Client: Which surface of the target does this minibinder cover?

Consultant: It lies across the β-sheet face of NapD, a chaperone from Gammaproteobacteria, where nonpolar side chains are bordered by charged ones.

Client: The target sequence is: MAICSLIVQANPQCLDTVKESLGAMKGVEVHAHNEQGKMVVSIDHPSRTYCSQAMSDMTQIQGVMSTSLVYEYQEDLEPGFASK

The 93-residue starting binder is: SNHMKLEATLILRDKNDERYEVDAEVLEVDDSDPERVEIVFRYFDPDDDEYRIGEASFQKSHLEDIGKVPAGPFRAKGYHRAMAFVKRVENEQ

Here is the predicted structure of the unmutated complex.
């Protein structure tokens, strides 16, 4: 299972359409943006392969100029995360 | 300098992939590093009815640029996935 947080730089003129495109991707959420087109984005999906593909697919969205991985949160398979 | 006032919000996913959004109280802020801020925060674990302590860091420039940022690494005991977001408290007192 995987989760990633990213900064996506979009062309400011495309901000609304980029937000809409990102929000349509499964497991992807836009949390914040500024008026220069920087966006805080997460990918929250149980498949690490999907998360990798989603990051790649983001670069193909019209108006996305770059993506930058901020955090790759660890998978939940560690013994120390005991459930209750 | 621990004068920065921050709020934290956590998104937790349990083993059944159920989503919990949990407010966290920031207890400590260490912004002495020129690039990163380290925080200690307390959150209420909804599954265990217990308060727990978490730690995370974030890049200063992201908070300055956007006003809300991912913070990590953060792992929530008993949850399969977790993420933390931090924002500044509005400065109008």
């Amino acid at each position: 299972m995987a989760i990633c947080s990213l900064i996506v730089q979009a062309n400011p003129q495309c901000l609304d359409t980029v937000k809409e495109s990102l929000g349509a991707m499964k497991g992807v959420e836009v949390h914040a943006h500024n008026e220069q087109g920087k966006m805080v984005v997460s990918i929250d999906h149980p498949s690490r392969t999907y998360c990798s593909q989603a990051m790649s697919d983001m670069t193909q969205i019209q108006g996305v100029m770059s993506t930058s991985l901020v955090y790759e949160y660890q998978e939940d398979l560690e013994p120390g995360f005991a459930s209750k | 300098s621990n004068h920065m006032k921050l709020e934290a919000t956590l998104i937790l996913r349990d083993k059944n992939d159920e989503r919990y959004e949990v407010d966290a109280e920031v207890l400590e802020v260490d912004d002495s590093d020129p690039e990163r801020v380290e925080i200690v925060f307390r959150y209420f674990d909804p599954d265990d009815d217990e308060y727990r302590i978490g730690e995370a860091s974030f890049q200063k420039s992201h908070l300055e640029d956007i006003g809300k940022v991912p913070a990590g690494p953060f792992r929530a005991k008993g949850y399969h996935r977790a993420m933390a977001f931090v924002k500044r408290v509005e400065n109008e007192q």

What kind of evidence do we have?

Consultant: Every structure and every effect on binding is a computational judgment of a modelled interface, not a measurement.

Client: Each variant changes the binder of the current lead, initially the starting design. What happens with Gly78→Ile and Arg81→Asn?

Consultant: The variant ranks worse. Binder Arg81, on strand 6, rests against target Met1, Ala2 and Ile3 and forms a salt bridge with target Asp44, while loop residue Gly78 has no stable contact. Asparagine lacks arginine's reach and charge, a plausible cost, but the variant cannot be placed reliably.

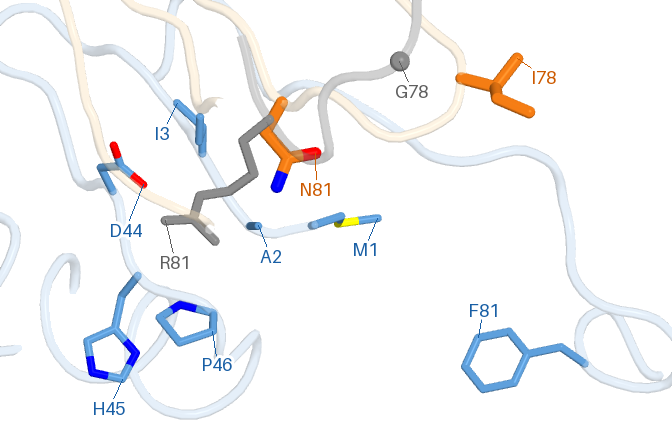
Arg81→Asn and Gly78→Ile near target Ile3 and Asp44, with old side chains gray, new ones orange and target residues blue. Dashes in these pictures mark polar contacts in a single prediction; some don't hold up in repeat predictions, and the text doesn't count them.

Client: What about Arg36→Thr with Arg75→Leu?

Consultant: The pair is predicted to be neutral, so the lead stays. Binder position 36, on strand 3, gives up a hydrogen bond to target Tyr71, while loop position 75 gains packing against target Tyr73. These may cancel, or neither may matter much.

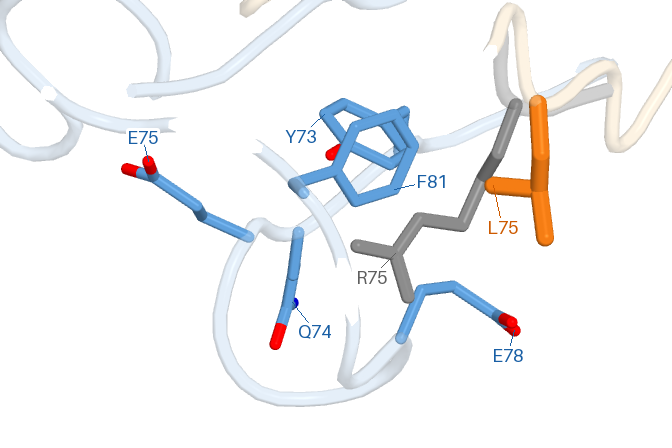
Arg75→Leu beside target Tyr73, Gln74 and Glu75.

Client: And Pro70→Val with Ala71→Ser?

Consultant: The calculation disfavors them. Binder Pro70, on strand 5, nestles against target Ser5, Val40 and Val70, whereas the neighboring loop's Ala71 only grazes target Tyr71. The new arrangement is uncertain, but proline's compact ring and restrained backbone may suit this spot.

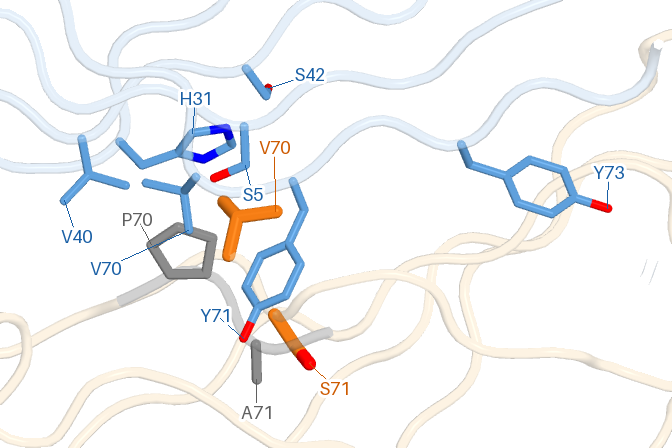
Pro70→Val and Ala71→Ser with target Ser5, Val40, Val70 and Tyr71.

Client: How do His62→Asn and Ile66→Gly fare?

Consultant: They rank far worse, with no dependable binding geometry. Both sit on binder helix 1, where His62 covers target Ile7 and Val70, and Ile66 meets target Ala32, His33, Lys38 and Val40. A smaller polar residue and a missing side chain probably leave that surface uncovered, and glycine can also loosen a helix.

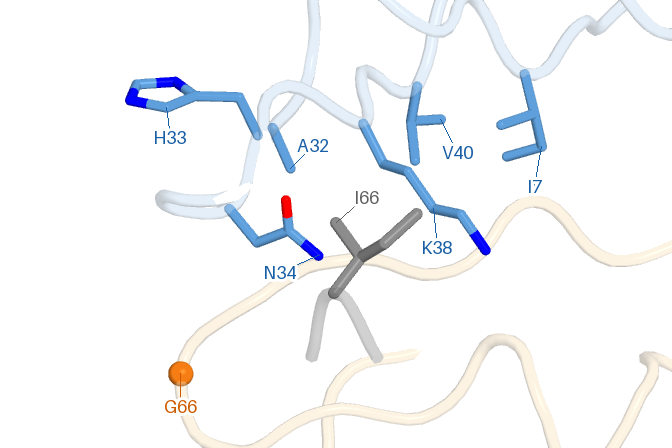
Ile66→Gly, overlaid on the lead's pose, near target Ala32, His33, Lys38 and Val40.

Client: What do Gly72→Ala and Gly78→Ala do?

Consultant: Predicted binding is much weaker. In the lead's loops, Gly72 makes a backbone hydrogen bond to target Tyr71, and Gly78 has no lasting partner. Either might need a backbone shape that alanine adopts poorly, though the variant's structure is too uncertain to tell.

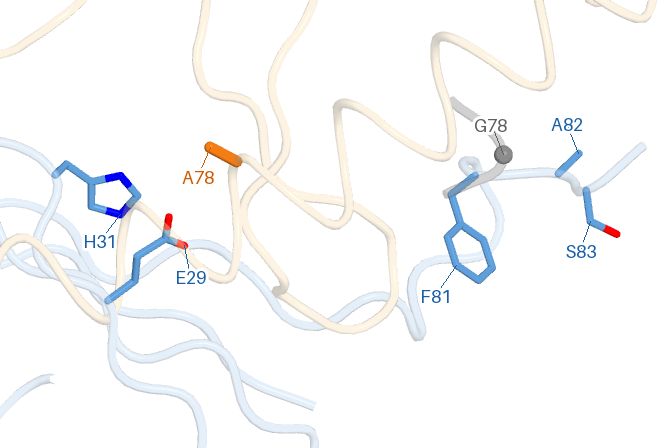
Gly78→Ala, superimposed on the lead's pose, with target Glu29, His31 and Phe81.

Client: And Arg13→Lys with Ala71→Pro?

Consultant: This variant ranks worse, and its placement is unresolved. Binder Arg13, on strand 1, pairs with target Asp44, and binder Ala71 brushes target Tyr71. Lysine keeps the charge but may pair less well, while proline removes a backbone NH and may distort the loop.

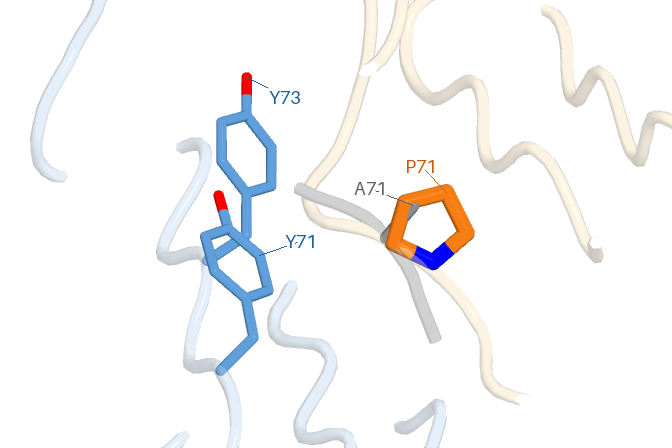
Ala71→Pro beside target Tyr71 and Tyr73.

Client: What comes of Ile66→Gln and Arg81→His?

Consultant: They are predicted to be strongly deleterious, leaving no trustworthy new contacts. Glutamine puts a polar amide where isoleucine meets target Ala32 and Val40. Histidine, shorter and mostly uncharged, is unlikely to replace arginine's salt bridge with target Asp44.

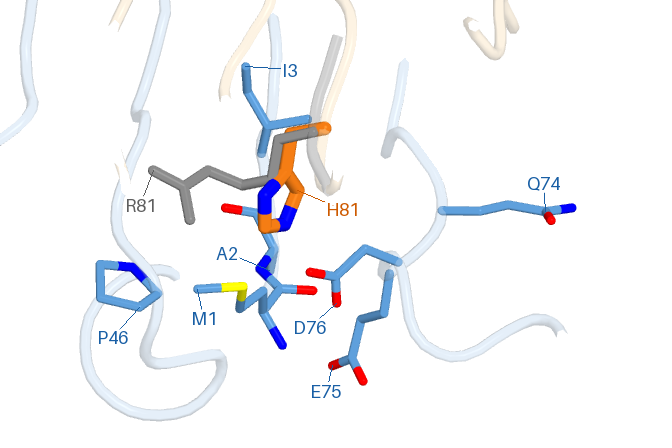
Arg81→His, laid over the lead's pose, near target Met1, Ala2 and Ile3.

Client: How about Pro70→Leu with Arg81→Asp?

Consultant: The result ranks far worse and has no settled docking. Leucine may crowd the site that proline fills against target Ser5 and Val40. Aspartate reverses the charge facing target Asp44, likely turning attraction into repulsion.

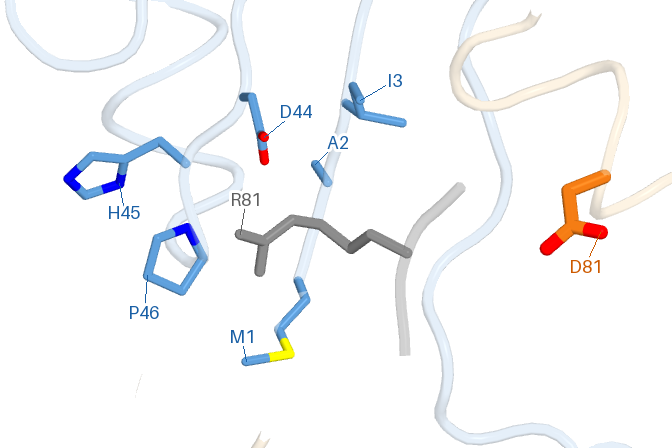
Arg81→Asp, overlaid on the lead's pose, with target Ile3 and Asp44.

Client: And Glu7→Asp, Ile66→Gly and Met83→Val together?

Consultant: The calculation strongly disfavors them. Binder Glu7, on strand 1, has no regular target contact, but Met83, on strand 6, stretches over target Ile3, Ser42 and Asp44. Valine may fall short there, while glycine removes the helix's packing around target Ala32. With no reliable structure, both explanations are inferences.

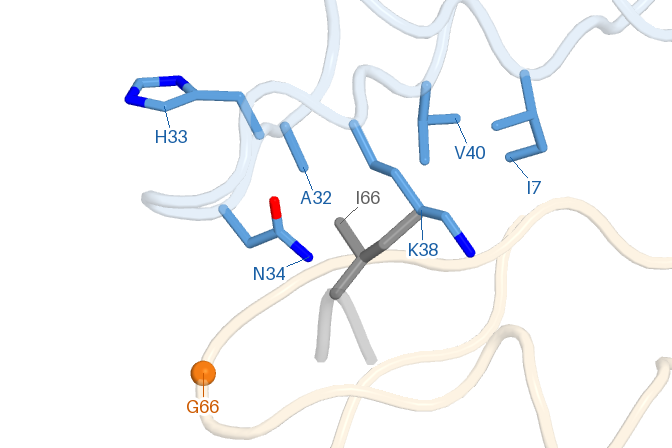
Ile66→Gly, set onto the lead's pose, beside target Ala32, Lys38 and Val40.

Client: What happens with Ser57→Thr and Lys60→Arg?

Consultant: This variant ranks better and becomes the current lead. The contacts don't explain why. Binder position 57, on strand 4, loses its backbone hydrogen bond to target Tyr71, as binder Arg36 loses its own bond to that residue. Position 60, on helix 1, has no stable contact before or after.

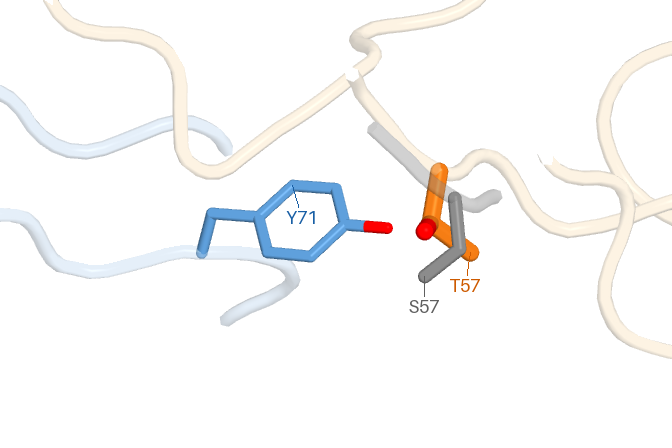
Ser57→Thr next to target Tyr71.

Client: And Arg19→Lys with Lys68→Gln?

Consultant: The pair is predicted to bind more weakly. On binder strand 2, Lys19 preserves the salt bridge to target Glu29. On strand 5, Gln68 still touches target Ala32 but loses lysine's contact with target His31. That reduced coverage may be the cost, although a subtly poorer salt bridge is also possible.

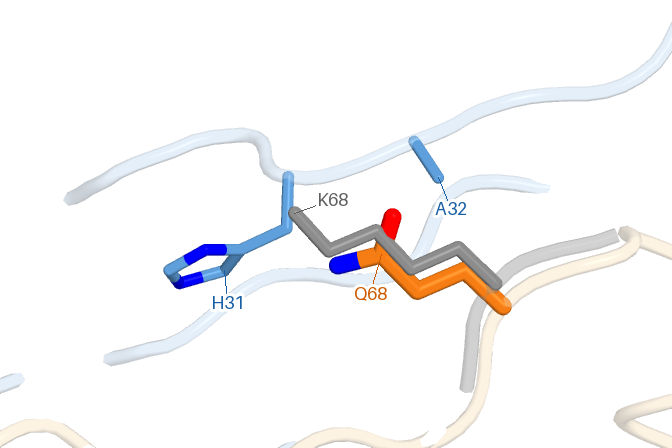
Lys68→Gln beside target His31 and Ala32.

Client: What about Arg19→Met and Pro70→Leu?

Consultant: They rank far worse, without a credible placement. Methionine cannot form the salt bridge with target Glu29, and leucine again replaces the proline lying on target Val40. Both valine and leucine at binder position 70 accompany losses, suggesting a preference for proline, though neither appears alone.

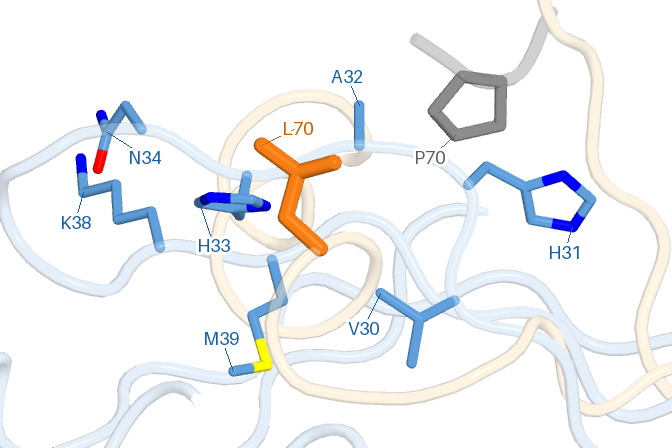
Pro70→Leu, superimposed on the lead's pose, with target His31, Ala32 and Lys38.

Client: How do Arg81→Tyr and Phe85→Ser fare?

Consultant: Much weaker binding is predicted, and the new geometry is unclear. Binder Phe85, on strand 6, covers target His31 and Val40, a surface serine is probably too small and polar to bury. Tyrosine offers bulk at binder position 81 but no positive charge for target Asp44.

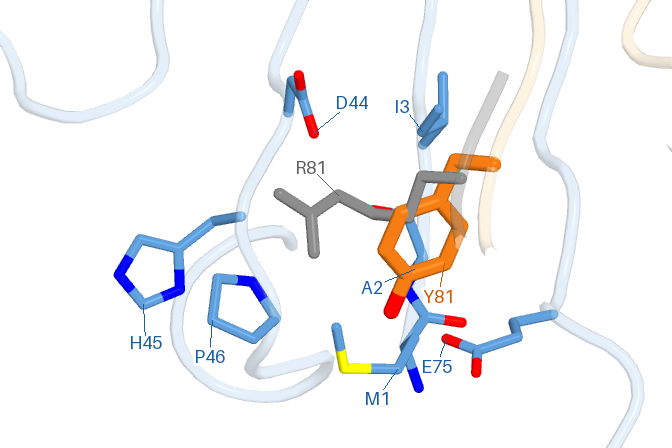
Arg81→Tyr, laid over the lead's pose, near target Ala2, Ile3 and Asp44.

Client: And Ile53→Thr, Gln59→Leu and His62→Ile?

Consultant: The calculation favors this variant, and all three changes carry forward. Binder Ile62 meets target Ile7 and Val70 as histidine does, plausibly with a better nonpolar match. On strand 4, Leu59 gains a glancing touch on target Val70, while position 53 stays out of contact. Binder Arg75 loses the packing it has on target Tyr73 in the preceding lead. No single change can take the credit.

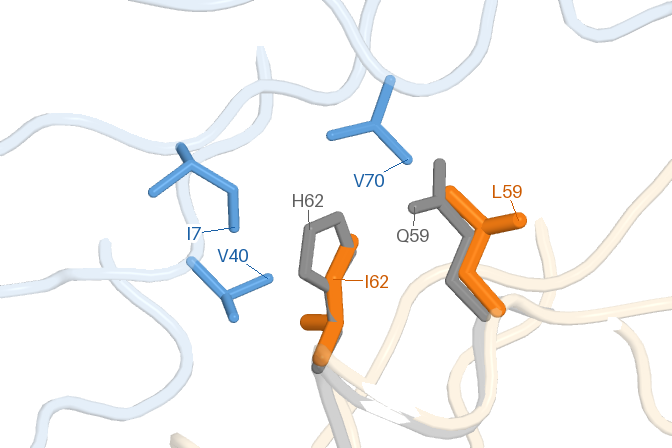
His62→Ile and Gln59→Leu with target Ile7, Val40 and Val70.

Client: What do Ala71→Tyr and Met83→Asn do?

Consultant: They are predicted to be strongly deleterious. Binder Asn83 keeps contact with target Ile3 but no longer reaches target Ser42 or Asp44, and the new tyrosine, like alanine, merely skims the target's own Tyr71. The binder shifts, and its Pro70 loses target Val70. Methionine's long, flexible side chain may help seat the interface.

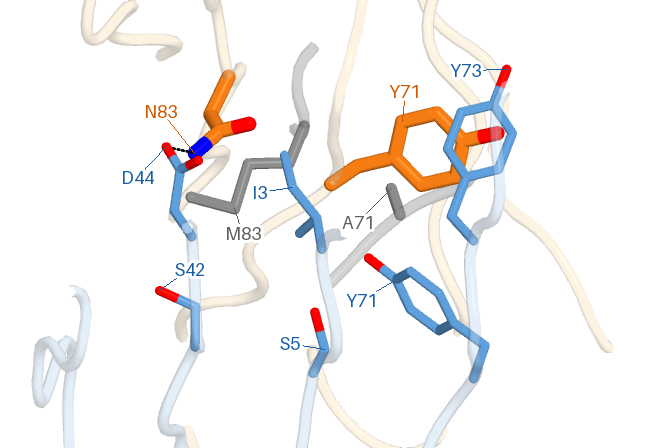
Met83→Asn and Ala71→Tyr with target Ile3, Ser42, Asp44 and Tyr71.

Client: How about Ile62→His with Ile66→Gly?

Consultant: That ranks far worse, with no clear docking. The lead's isoleucines cover target Ile7 and Val70 and the patch around target Ala32 and Val40. Since earlier leads dock with His62, glycine is the likelier cause of so large a drop.

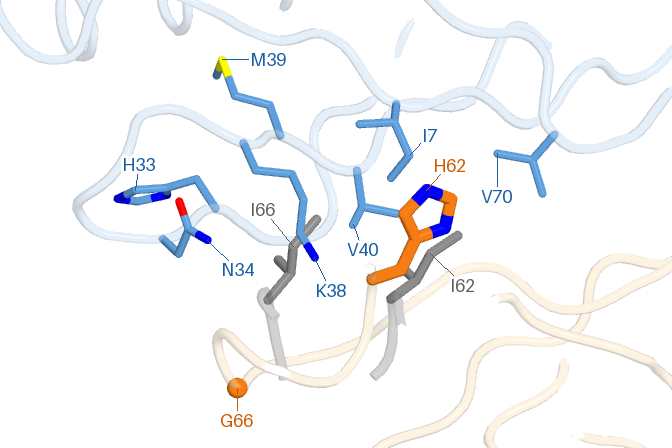
Ile66→Gly and Ile62→His near target Ile7, Lys38, Val40 and Val70.

Client: And Lys68→Tyr with Val69→Ala?

Consultant: The pair is predicted to be beneficial and joins the current lead. Binder Tyr68 retains lysine's contacts with target His31 and Ala32 and extends to target Val40, so its broad ring probably buries more of the sheet. Binder position 69 makes no stable contact either way, though it could act indirectly. Binder Pro70 also gains packing against target Tyr71.

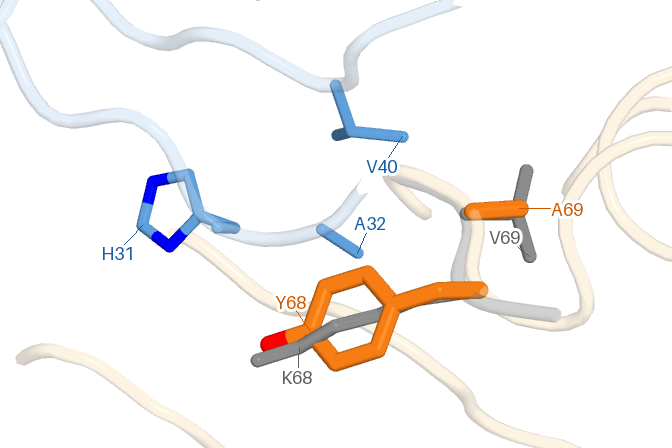
Lys68→Tyr and Val69→Ala with target His31, Ala32 and Val40.

Client: What comes of Phe58→Ile and Leu59→Tyr?

Consultant: This variant is predicted to bind more tightly, and both changes are kept. Neither strand 4 position holds a consistent contact in the preceding lead. Now binder Tyr59 lies against target Val70 and Tyr71, and binder Ile58 just grazes the latter. Elsewhere, binder His80 gains a backbone-to-backbone hydrogen bond with target Asp76, and binder Met83 gains packing on target Asp44 and Tyr73. The ring's reach is a plausible reason, but the changes are not separated.

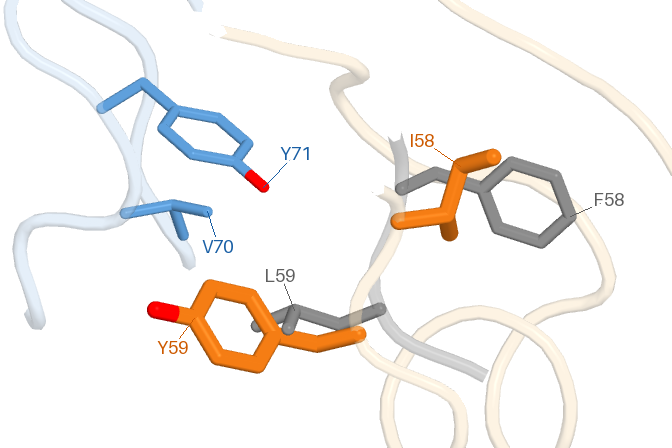
Leu59→Tyr and Phe58→Ile beside target Val70 and Tyr71.

Client: Which design is best overall?

Consultant: That last variant, which ranks far better than the start. It carries Ile53→Thr, Ser57→Thr, Phe58→Ile, Gln59→Tyr, Lys60→Arg, His62→Ile, Lys68→Tyr and Val69→Ala, and its interface is predicted with confidence.

Its sequence is: SNHMKLEATLILRDKNDERYEVDAEVLEVDDSDPERVEIVFRYFDPDDDEYRTGEATIYRSILEDIGYAPAGPFRAKGYHRAMAFVKRVENEQ

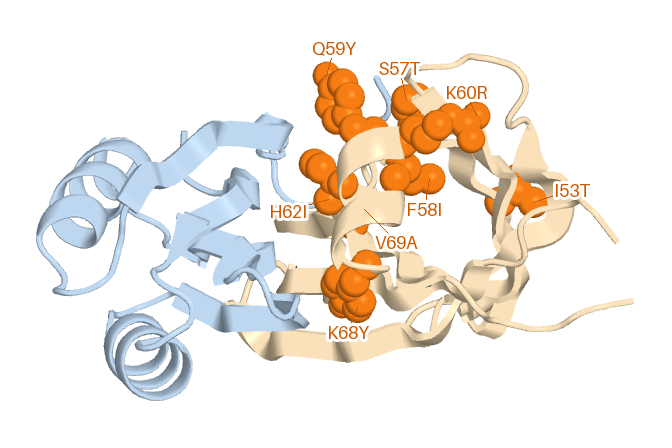
The final complex, with the target pale blue, the binder pale orange and side chains that differ from the start as orange spheres.

Client: So what does this target want from a binder?

Consultant: The predictions favor close nonpolar coverage of the sheet. Binder Ile62 and Ile66 supply aliphatic bulk over target Ile7, Val70, Ala32 and Val40. Compact binder Pro70 sits by target Ser5, and the long Met83 reaches across target Ile3 and Ser42. Aromatic rings extend that cover, with binder Tyr68 and Phe85 over target His31 and Val40, and binder Tyr59 over target Val70 and Tyr71.

Around this patch, the favored design matches charges: binder Arg13 and Arg81 with target Asp44, binder Arg19 with target Glu29, and binder Asp65 with target Lys38. Backbone hydrogen bonds tie binder Thr57 and Gly72 to target Tyr71, binder Ala71 to target Tyr73, and binder His80 to target Asp76.

Because the changes come in groups, preferences at single positions remain inferences. Within that limit, the calculations argue against glycine or a polar residue at binder position 66, shortening Met83 or Phe85, removing the positive charge of Arg81, and replacing Pro70 or the loop glycines.